Improving an antibody Fv against a planctomycete acylphosphatase, one candidate at a time

Target sequence, an acylphosphatase from Planctomycetota: MQTCKHVHYRGRVQGVGFRMTTKRIAEGFAVTGYVRNLPDGGVEVVASGESGEVAAFLAAVSERMGSLIREQTMADVACDSFSSFEIRI
Starting antibody sequence, VH then VL: VH: EVQLVESGGGLVQPGGSLRLSCAASGFTFSLSPMHWVRQAPGKGLEWVASILPFKGKISYADSVKGRFTISADTSKNTAYLQMNSLRAEDTAVYYCARRHSYYDSSTGSAILPHYWGQGTLVTVSS VL: DIQMTQSPSSLSASVGDRVTITCRASQSIGSFLAWYQQKPGKAPKLLIYSASNLQSGVPSRFSGSRSGTDFTLTISSLQPEDFATYYCQQYDPSLPWTFGQGTKVEIK

Co-folded model of the target and the binder:
């Protein structure tokens, strides 16, 4: 089952290697999408793939980066077509 | 029931070649990574190679680079390890192992390190 | 590259003893660490995953903990079936797998 999730991370998440680490974690999962810094000081992730794989990817991000994340919010979003998982500016 | 079955081990002379297979059964093919780990007699576990088919990423231990080639046939749920220019120090039980990526709501964990096959013995000797 | 330094390489203990084995990662791996038990002629058996989660069917005398990049496997009261070799493994999804050197637990 295809799923597409948006996650907004708040906390000490910019300037700490969050985006690069998220991209490296994504290399271990069958997900596409992006990670991006937001003007509010947060980071957003969009992930697309099979529902179990997307859930596992997002849980791995939280497990690795959890001490830096003060708050996160998640929503379902429209599935855009992505060819890879990239850092977006 | 999930099973990983290695095959292709045996006795080979130094300089020879073998091809190991690791067939997965018991569920539909996943794009999850597959790994080869070996253990020489009386020694510890040594990672050998990994393949991440969905990203096209392949990694090798320094001890086997240039001699071993990992590949996968996703339509057959099978990984392969082509071993060339074999040496006595390559003698080991070769395990395949598969990282299972799923969200386990009961523990909150993202991945499990995994199912292991029972191993296939490769002996390199004159 | 990441290194997993496991200690001790061997230990002798009696039934009923508390046994502690440590593993240190050369860089952060989060909680992506597993502990295995291996008996001669057998494949490794998973005991602990995610640093502290007990695998189904593993006795509760086994426990795992993490402090930064230091990880500990504890057997609270050693049983006869626990004499084996133990390995730690990092399995961070962004890294190649790495194993500790192993710890042989022998009867005293």
């Amino acid at each position: 089952m295809q799923t597409c999730k948006h996650v907004h991370y708040r906390g000490r998440v910019q300037g700490v290697g969050f985006r690069m680490t998220t991209k490296r974690i994504a290399e271990g999962f069958a997900v596409t999408g992006y990670v991006r810094n937001l003007p509010d000081g947060g980071v957003e992730v969009v992930a697309s793939g099979e529902s179990g794989e997307v859930a596992a990817f997002l849980a791995a991000v939280s497990e690795r980066m959890g001490s830096l994340i003060r708050e996160q919010t998640m929503a379902d979003v429209a599935c855009d077509s992505f060819s890879s998982f990239e850092i977006r500016i | 029931e999930v099973q990983l079955v290695e095959s292709g081990g045996g006795l080979v002379q130094p300089g020879g070649s073998l091809r190991l297979s690791c067939a997965a059964s018991g569920f539909t093919f996943s794009l999850s990574p597959m790994h080869w780990v070996r253990q020489a007699p009386g020694k510890g576990l040594e990672w050998v190679a990994s393949i991440l088919p969905f990203k096209g990423k392949i990694s090798y231990a320094d001890s086997v680079k240039g001699r071993f080639t990992i590949s996968a046939d996703t339509s057959k749920n099978t990984a392969y390890l082509q071993m060339n220019s074999l040496r006595a120090e390559d003698t080991a039980v070769y395990y395949c192992a598969r990282r299972h990526s799923y969200y386990d709501s009961s523990t909150g964990s993202a991945i499990l390190p995994h199912y292991w096959g029972q191993g296939t013995l490769v002996t390199v000797s004159s | 590259d990441i290194q997993m330094t496991q200690s001790p390489s061997s230990l002798s203990a009696s039934v009923g003893d508390r046994v502690t084995i440590t593993c240190r990662a050369s860089q952060s791996i989060g909680s992506f660490l597993a502990w295995y038990q291996q008996k001669p002629g057998k494949a490794p058996k998973l005991l602990i995953y995610s640093a502290s989660n007990l695998q189904s069917g593993v006795p509760s005398r086994f426990s795992g903990s993490r402090s930064g990049t230091d990880f500990t496997l504890t057997i609270s009261s050693l049983q006869p079936e626990d004499f084996a070799t133990y390995y730690c493994q990092q399995y961070d999804p962004s890294l190649p797998w790495t194993f500790g050197q192993g710890t042989k637990v022998e009867i005293k």

Acylphosphatases are small enzymes that hydrolyse acylphosphates. Structures and outcomes here are all computed: a model's score of the interface, not a laboratory assay, decides whether a candidate is called stronger or weaker. Binder residues carry the prefix H: or L: for heavy or light chain and are numbered sequentially along each chain; residues without a prefix belong to the target.

The antibody sits over two stretches of the target. The first is the end of a helix, R24 to G28, running into the loop F29, A30 and V31. The second is another helix, from S51 to R64. The surface mixes small residues (G28, A30, A55, A56, A59, A60) with one exposed aromatic, F29, and with charges: E27, E53 and E63 are acidic, R24 and R64 basic.

In the starting model, CDR-H2 covers the first stretch. H:F54 rests on A30, H:K55 reaches E27 and the backbone of V31, and H:K57 forms a salt bridge with E27. CDR-H3 spans both stretches: H:R99 hydrogen-bonds to the backbone of G28, H:I111 touches F29, and H:Y103 and H:A110 lie on the alanines of the second helix. From the light chain, L:F32 and L:S50 meet E63, L:D92 pairs with R64, L:P93 touches F29 and L:S94 touches R24.

The first candidate carries the substitution H:L52->F in CDR-H2. It is expected to be a much stronger binder than the starting sequence. H:L52 makes only slight contact with E27 and G28, whereas H:F52 lies against E27, G28, F29 and A30. A likely reason is that the larger, aromatic side chain covers more of this surface. H:F52 is carried forward into the parent sequence.

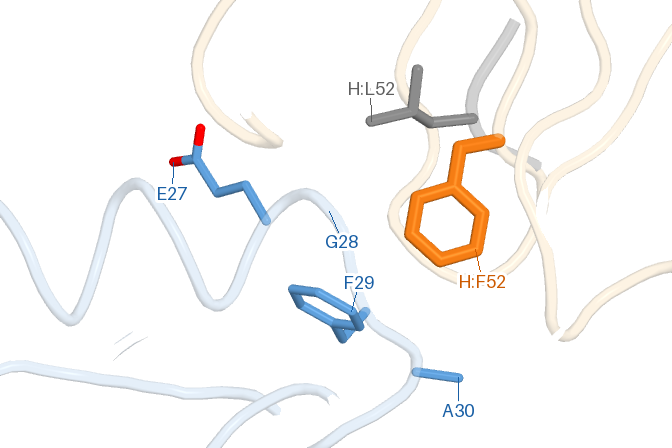
Close-up of H:L52->F with target residues E27, G28, F29 and A30; the old side chain is gray, the new one orange and the target's residues blue. Each close-up shows one of several predicted models, with close polar atoms joined by dashes; some don't hold up in repeat predictions, and the text doesn't count them.

The next candidate changes the same position again, H:F52->K. It is expected to be a weaker binder than the parent sequence. H:K52 keeps its contact with E27 but gives up G28, F29 and A30. Nearby, H:K55 loses its contact with E27 and its hydrogen bonds to the backbone of A26 and V31, while H:Y103 and H:A110 gain contacts on A59 and A60. Lysine's charge may suit E27, but it probably cannot replace the apolar contact of the ring. The parent sequence keeps H:F52.

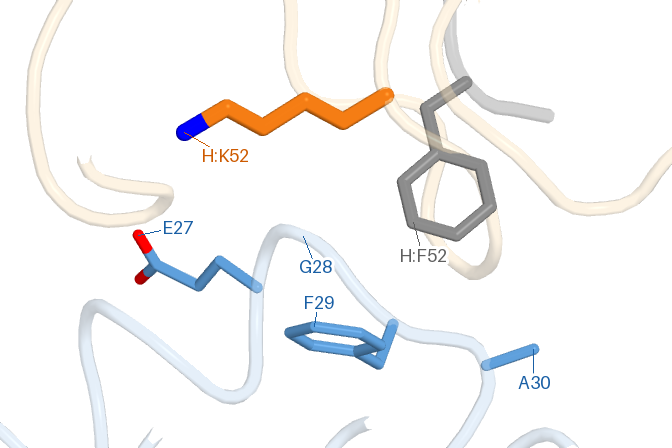
Close-up of H:F52->K with target residues E27, G28, F29 and A30.

Three substitutions come together in the next candidate: H:A110->P and H:P113->V in CDR-H3, and L:S94->N in CDR-L3. It is expected to be a stronger binder than the parent sequence. H:P110 touches A55 and A56, as the alanine did, and adds A59. L:N94 still touches R24 and adds a side-chain hydrogen bond to its backbone, which fits asparagine's polar amide. Position H:113 has no steady target contact before or after. There are losses too, among them the salt bridge from H:K57 to E27 and the contacts of H:S101 with E53. The three changes were not separated, so none can be credited alone. All three join the parent sequence.

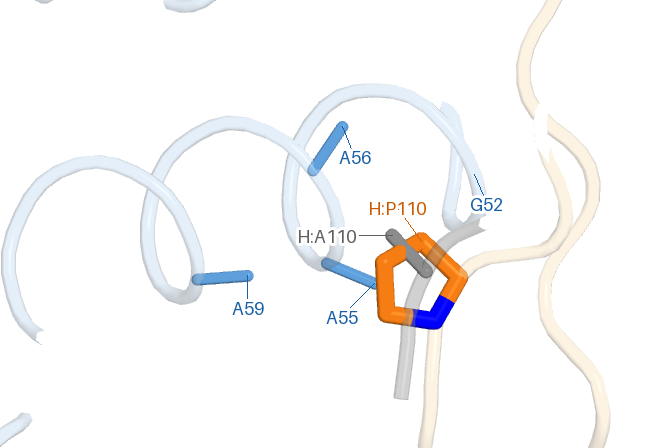
Close-up of H:A110->P with target residues G52, A55, A56 and A59.

Another triple follows: H:S101->F in CDR-H3 with L:P93->A and L:N94->D in CDR-L3. It is expected to be a much weaker binder than the parent sequence. In the parent, H:S101 touches G52, L:P93 touches G28 and F29, and L:N94 holds R24. The model does not place this variant reliably, so its new contacts cannot be read. The smaller alanine may cover F29 less well, but the contacts cannot say which substitution does the damage. None is kept.

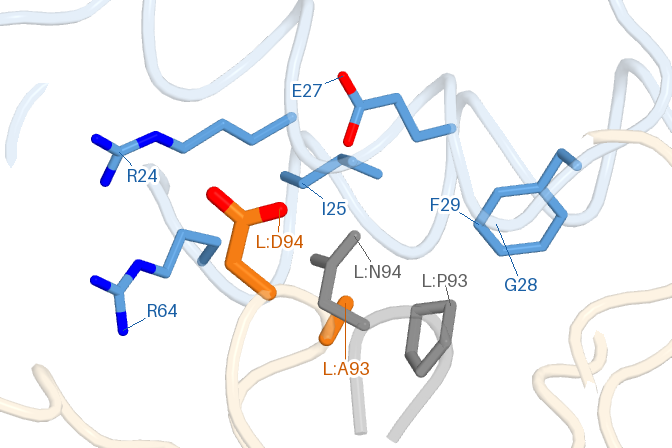
Close-up of L:N94->D and L:P93->A with target residues R24, I25, E27, G28, F29 and R64.

Next comes a single substitution in CDR-H3, H:R99->G. It is expected to be a much weaker binder. In the parent sequence, H:R99 lies on F29 and forms a salt bridge with E53, linking the two stretches of the site. Glycine has no side chain to do either job, which is a probable reason for the drop, although the variant itself has no dependable modelled position. H:R99 stays.

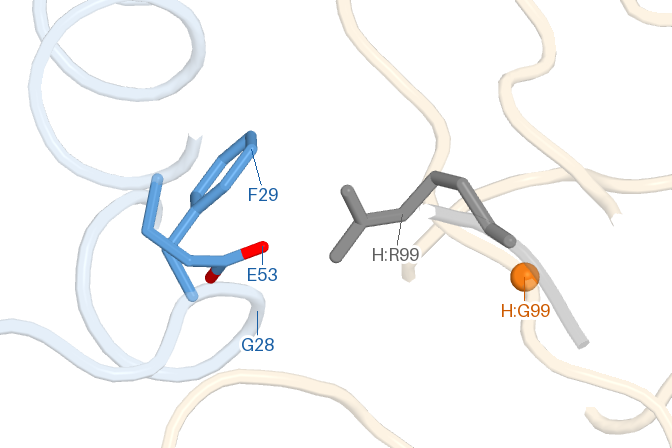
Close-up of H:R99->G with target residues G28, F29 and E53.

In CDR-L1, the substitution L:G30->K is tried alone. It is expected to be a stronger binder than the parent sequence. L:G30 hardly meets E63, while L:K30 rests against it; a positive charge beside an acidic residue is a plausible gain. Elsewhere, H:S101 regains its contact and hydrogen bond with E53, and H:L112 now touches F29. In exchange, H:R99 leaves F29, H:P110 leaves A59, and the backbone of L:S31 loses its hydrogen bond to E63. L:K30 enters the parent sequence.

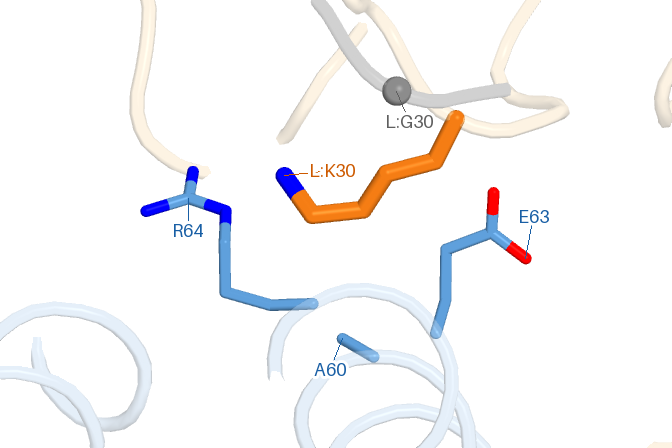
Close-up of L:G30->K with target residues A60, E63 and R64.

With the parent sequence now changed at several positions, H:F52->L puts the original leucine back in CDR-H2. It is expected to be a much weaker binder. The contacts of H:F52 with G28, F29 and A30 shrink to a slight touch on E27 and G28. H:S101 also loses E53, and H:K55 its hydrogen bond to the backbone of A26. Leucine is apolar too, so the size and flat shape of the aromatic ring probably matter here. H:F52 remains.

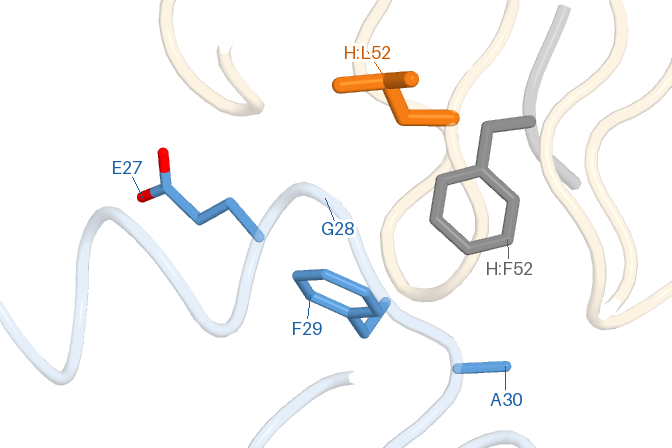
Close-up of H:F52->L with target residues E27, G28, F29 and A30.

The following candidate combines H:F54->V in CDR-H2, H:R99->M in CDR-H3 and L:K30->R in CDR-L1. It is expected to be a much weaker binder than the parent sequence. There, H:F54 covers A30, V31 and T32, H:R99 pairs with E53 and bonds to the backbone of G28, and L:K30 lies on E63. The variant is not placed with any certainty. Methionine cannot form the salt bridge to E53, a likely contributor, but the share of each substitution is unknown. All three are dropped.

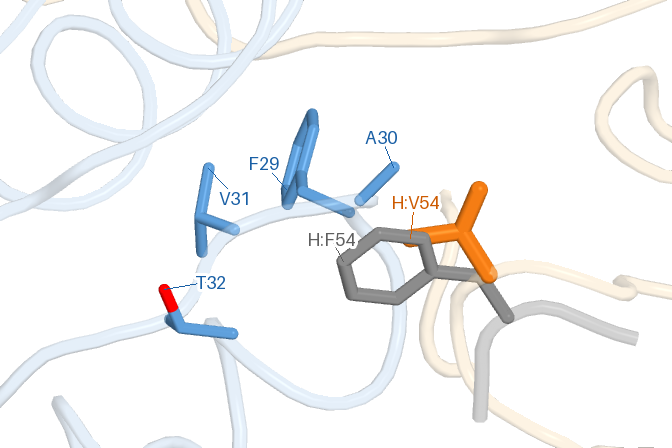
Close-up of H:F54->V, with the variant laid onto the earlier design's pose, and target residues F29, A30, V31 and T32.

H:S101->P tests a single position in CDR-H3. This candidate is expected to be a much weaker binder. H:S101 touches G52 and E53 and hydrogen-bonds to E53; H:P101 lies on A55 and A56 instead. The whole antibody shifts on the target, and H:F52 loses G28, F29 and A30. Proline's side chain cannot hydrogen-bond to E53, which may help explain the result. The serine is retained.

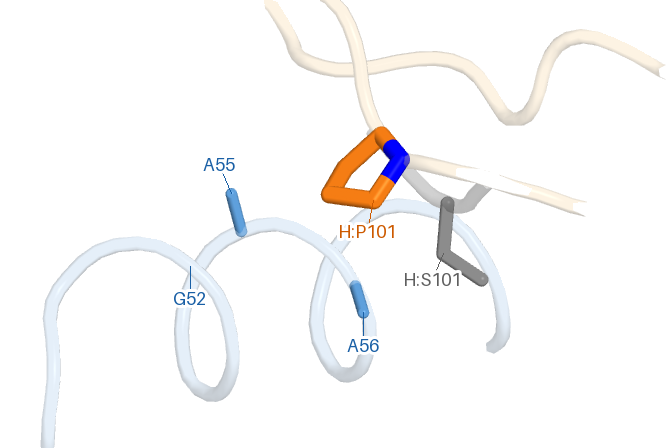
Close-up of H:S101->P, with the old binder laid onto the new pose, and target residues G52, A55 and A56.

At the edge of CDR-H2, H:K57->R swaps one positive side chain for another. It is expected to be a much weaker binder than the parent sequence. H:K57 makes only slight contact with E27, while H:R57 gains a hydrogen bond to that residue's backbone. The one recorded loss is the contact of H:L112 with F29. These contacts do not account for so large a drop. The lysine stays.

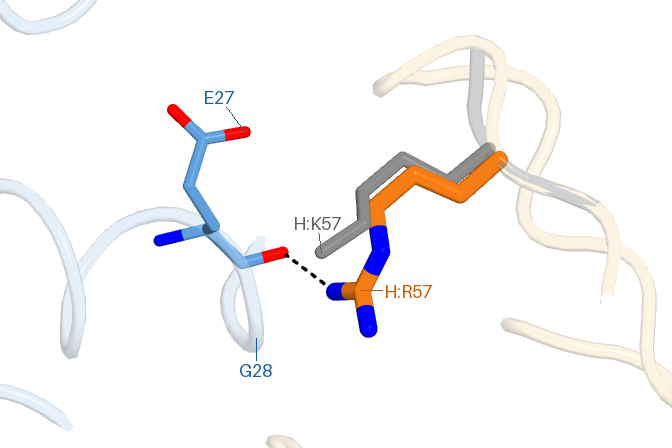
Close-up of H:K57->R with target residues E27 and G28.

The same lysine is then replaced by an acid, H:K57->D. Again the candidate is expected to be a much weaker binder. Its position is not modelled reliably, so no new contacts can be described. Aspartate would place a negative charge near E27, and repulsion is a reasonable suspicion. Yet arginine, which keeps the positive charge, also does badly, so charge cannot be the whole story. H:K57 is kept.

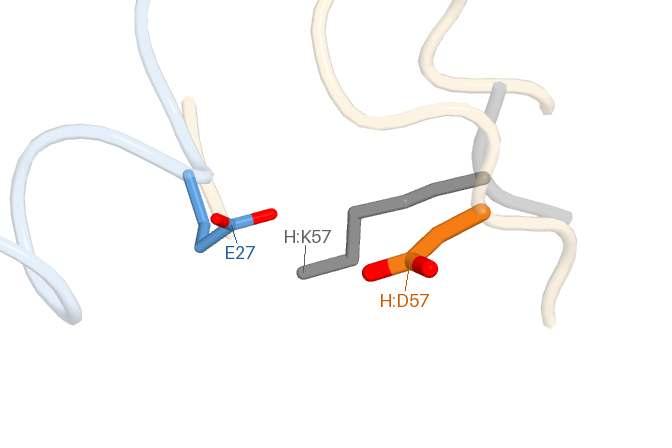
Close-up of H:K57->D, with the variant laid onto the earlier design's pose, and target residue E27.

Three heavy-chain substitutions are joined next: H:F52->Y and H:F54->W in CDR-H2, and H:L112->I in CDR-H3. The result is expected to be a much weaker binder than the parent sequence. H:Y52 keeps only a slight touch on G28. H:W54 covers G28, F29 and A30 and hydrogen-bonds to the backbone of F29. H:I112 moves from F29 to A56, the pose shifts, and H:K55 loses its hydrogen bonds to the backbone of A26 and V31. The bulkier tryptophan may crowd its neighbours, but the three effects cannot be separated. The parent sequence is unchanged.

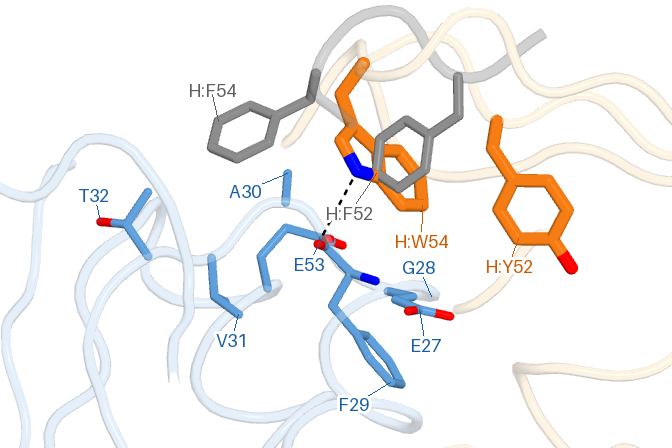
Close-up of H:F54->W and H:F52->Y with target residues E27, G28, F29, A30, V31, T32 and E53.

Attention returns to CDR-L3 with L:P93->G alone. This is expected to be a much weaker binder. L:P93 lies on G28 and F29, and glycine has no side chain to cover them, a likely cause of the loss. The model gives no trustworthy position for the variant, so this rests on what the proline did. L:P93 stays.

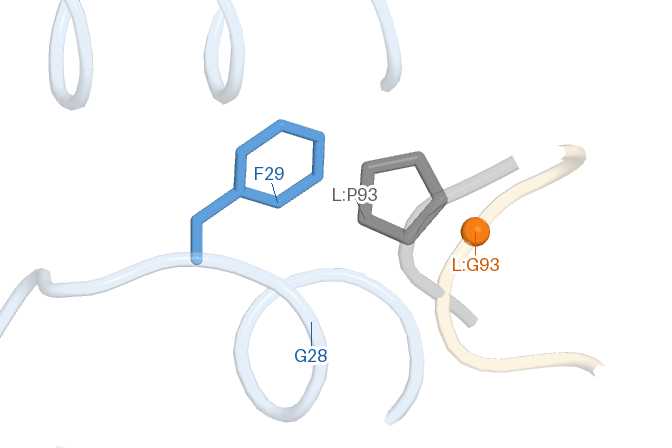
Close-up of L:P93->G, with the variant laid onto the earlier design's pose, and target residues G28 and F29.

A larger apolar residue is tried at the same place, L:P93->L. It too is expected to be a much weaker binder than the parent sequence. L:L93 still touches F29 but not G28. L:D92 regains its salt bridge with R64, while H:F54 leaves V31, H:S101 leaves G52 and H:Y103 leaves S51. Leucine is bulkier and more flexible than proline, so it may fit this spot less neatly. The proline is kept.

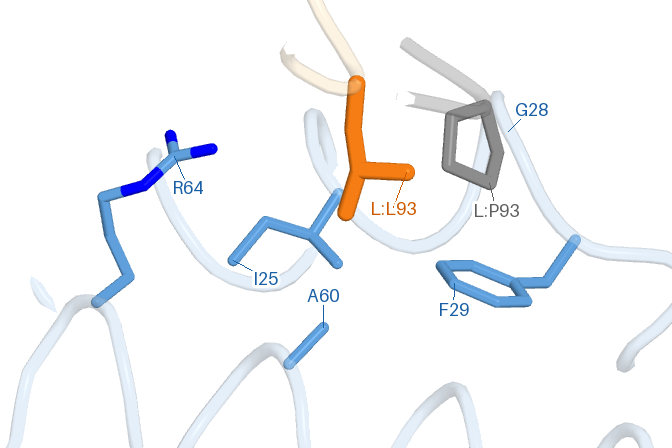
Close-up of L:P93->L with target residues I25, G28, F29, A60 and R64.

In CDR-H3, H:L112->R exchanges an apolar side chain for a charged one. It is expected to be a much weaker binder. H:R112 forms a salt bridge with E63, but the leucine's contact with F29 is gone. H:S101 loses E53 and H:Y103 loses S51, although H:R99 gains F29 and L:K30 gains R64. The new salt bridge apparently does not repay the lost apolar contact and the changes around it. H:L112 stays.

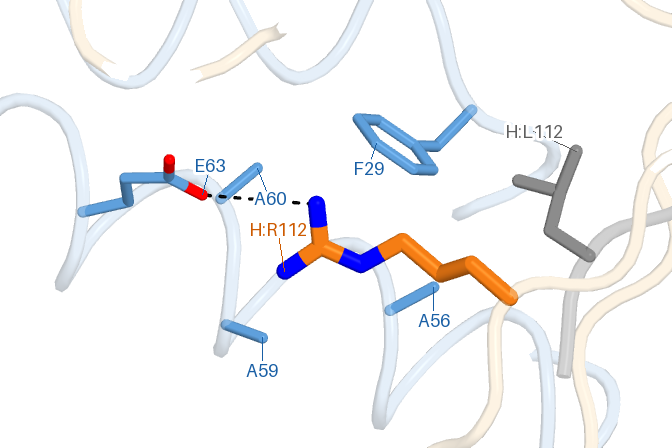
Close-up of H:L112->R with target residues F29, A56, A59, A60 and E63.

The best sequence overall is therefore the parent left by L:G30->K. It combines H:L52->F, H:A110->P, H:P113->V, L:S94->N and L:G30->K, and is expected to be a much stronger binder than the starting antibody.

Final antibody sequence, VH then VL: VH: EVQLVESGGGLVQPGGSLRLSCAASGFTFSLSPMHWVRQAPGKGLEWVASIFPFKGKISYADSVKGRFTISADTSKNTAYLQMNSLRAEDTAVYYCARRHSYYDSSTGSPILVHYWGQGTLVTVSS VL: DIQMTQSPSSLSASVGDRVTITCRASQSIKSFLAWYQQKPGKAPKLLIYSASNLQSGVPSRFSGSRSGTDFTLTISSLQPEDFATYYCQQYDPNLPWTFGQGTKVEIK

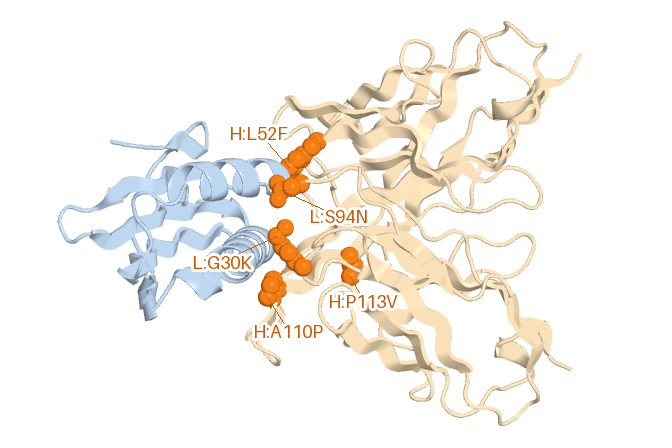
The whole final complex, with the target pale blue, the binder pale orange and the side chains that differ from the start shown as orange spheres.

What does this target want from a binder? The predictions favor an aromatic, apolar cover over G28, F29 and A30. Phenylalanine at H:52 is the clearest case: leucine and lysine each do worse there alone, and tyrosine fails in a combination. H:F54 extends the cover to V31 and T32, though valine and tryptophan were tried there only alongside other changes. Proline at L:93 is favored over glycine and leucine, so neither removing the side chain nor enlarging it helps. H:L112 also belongs on F29, and arginine is a poor substitute.

Around this patch, the predictions favor polar and charged side chains matched to particular partners. H:R99 serves E53 and the backbone of G28, and should not be cut back to glycine. H:S101 suits G52 and E53, where proline does badly. L:K30 gives E63 a positive partner. H:K57 is best left alone, for reasons the contacts do not show. H:P110 on the alanines and L:N94 at R24 look useful, but they arrived together with H:V113, so their separate worth remains open.

The broader lesson is to match each side chain to its patch, and to be wary of a new hydrogen bond or salt bridge that costs apolar contact with F29.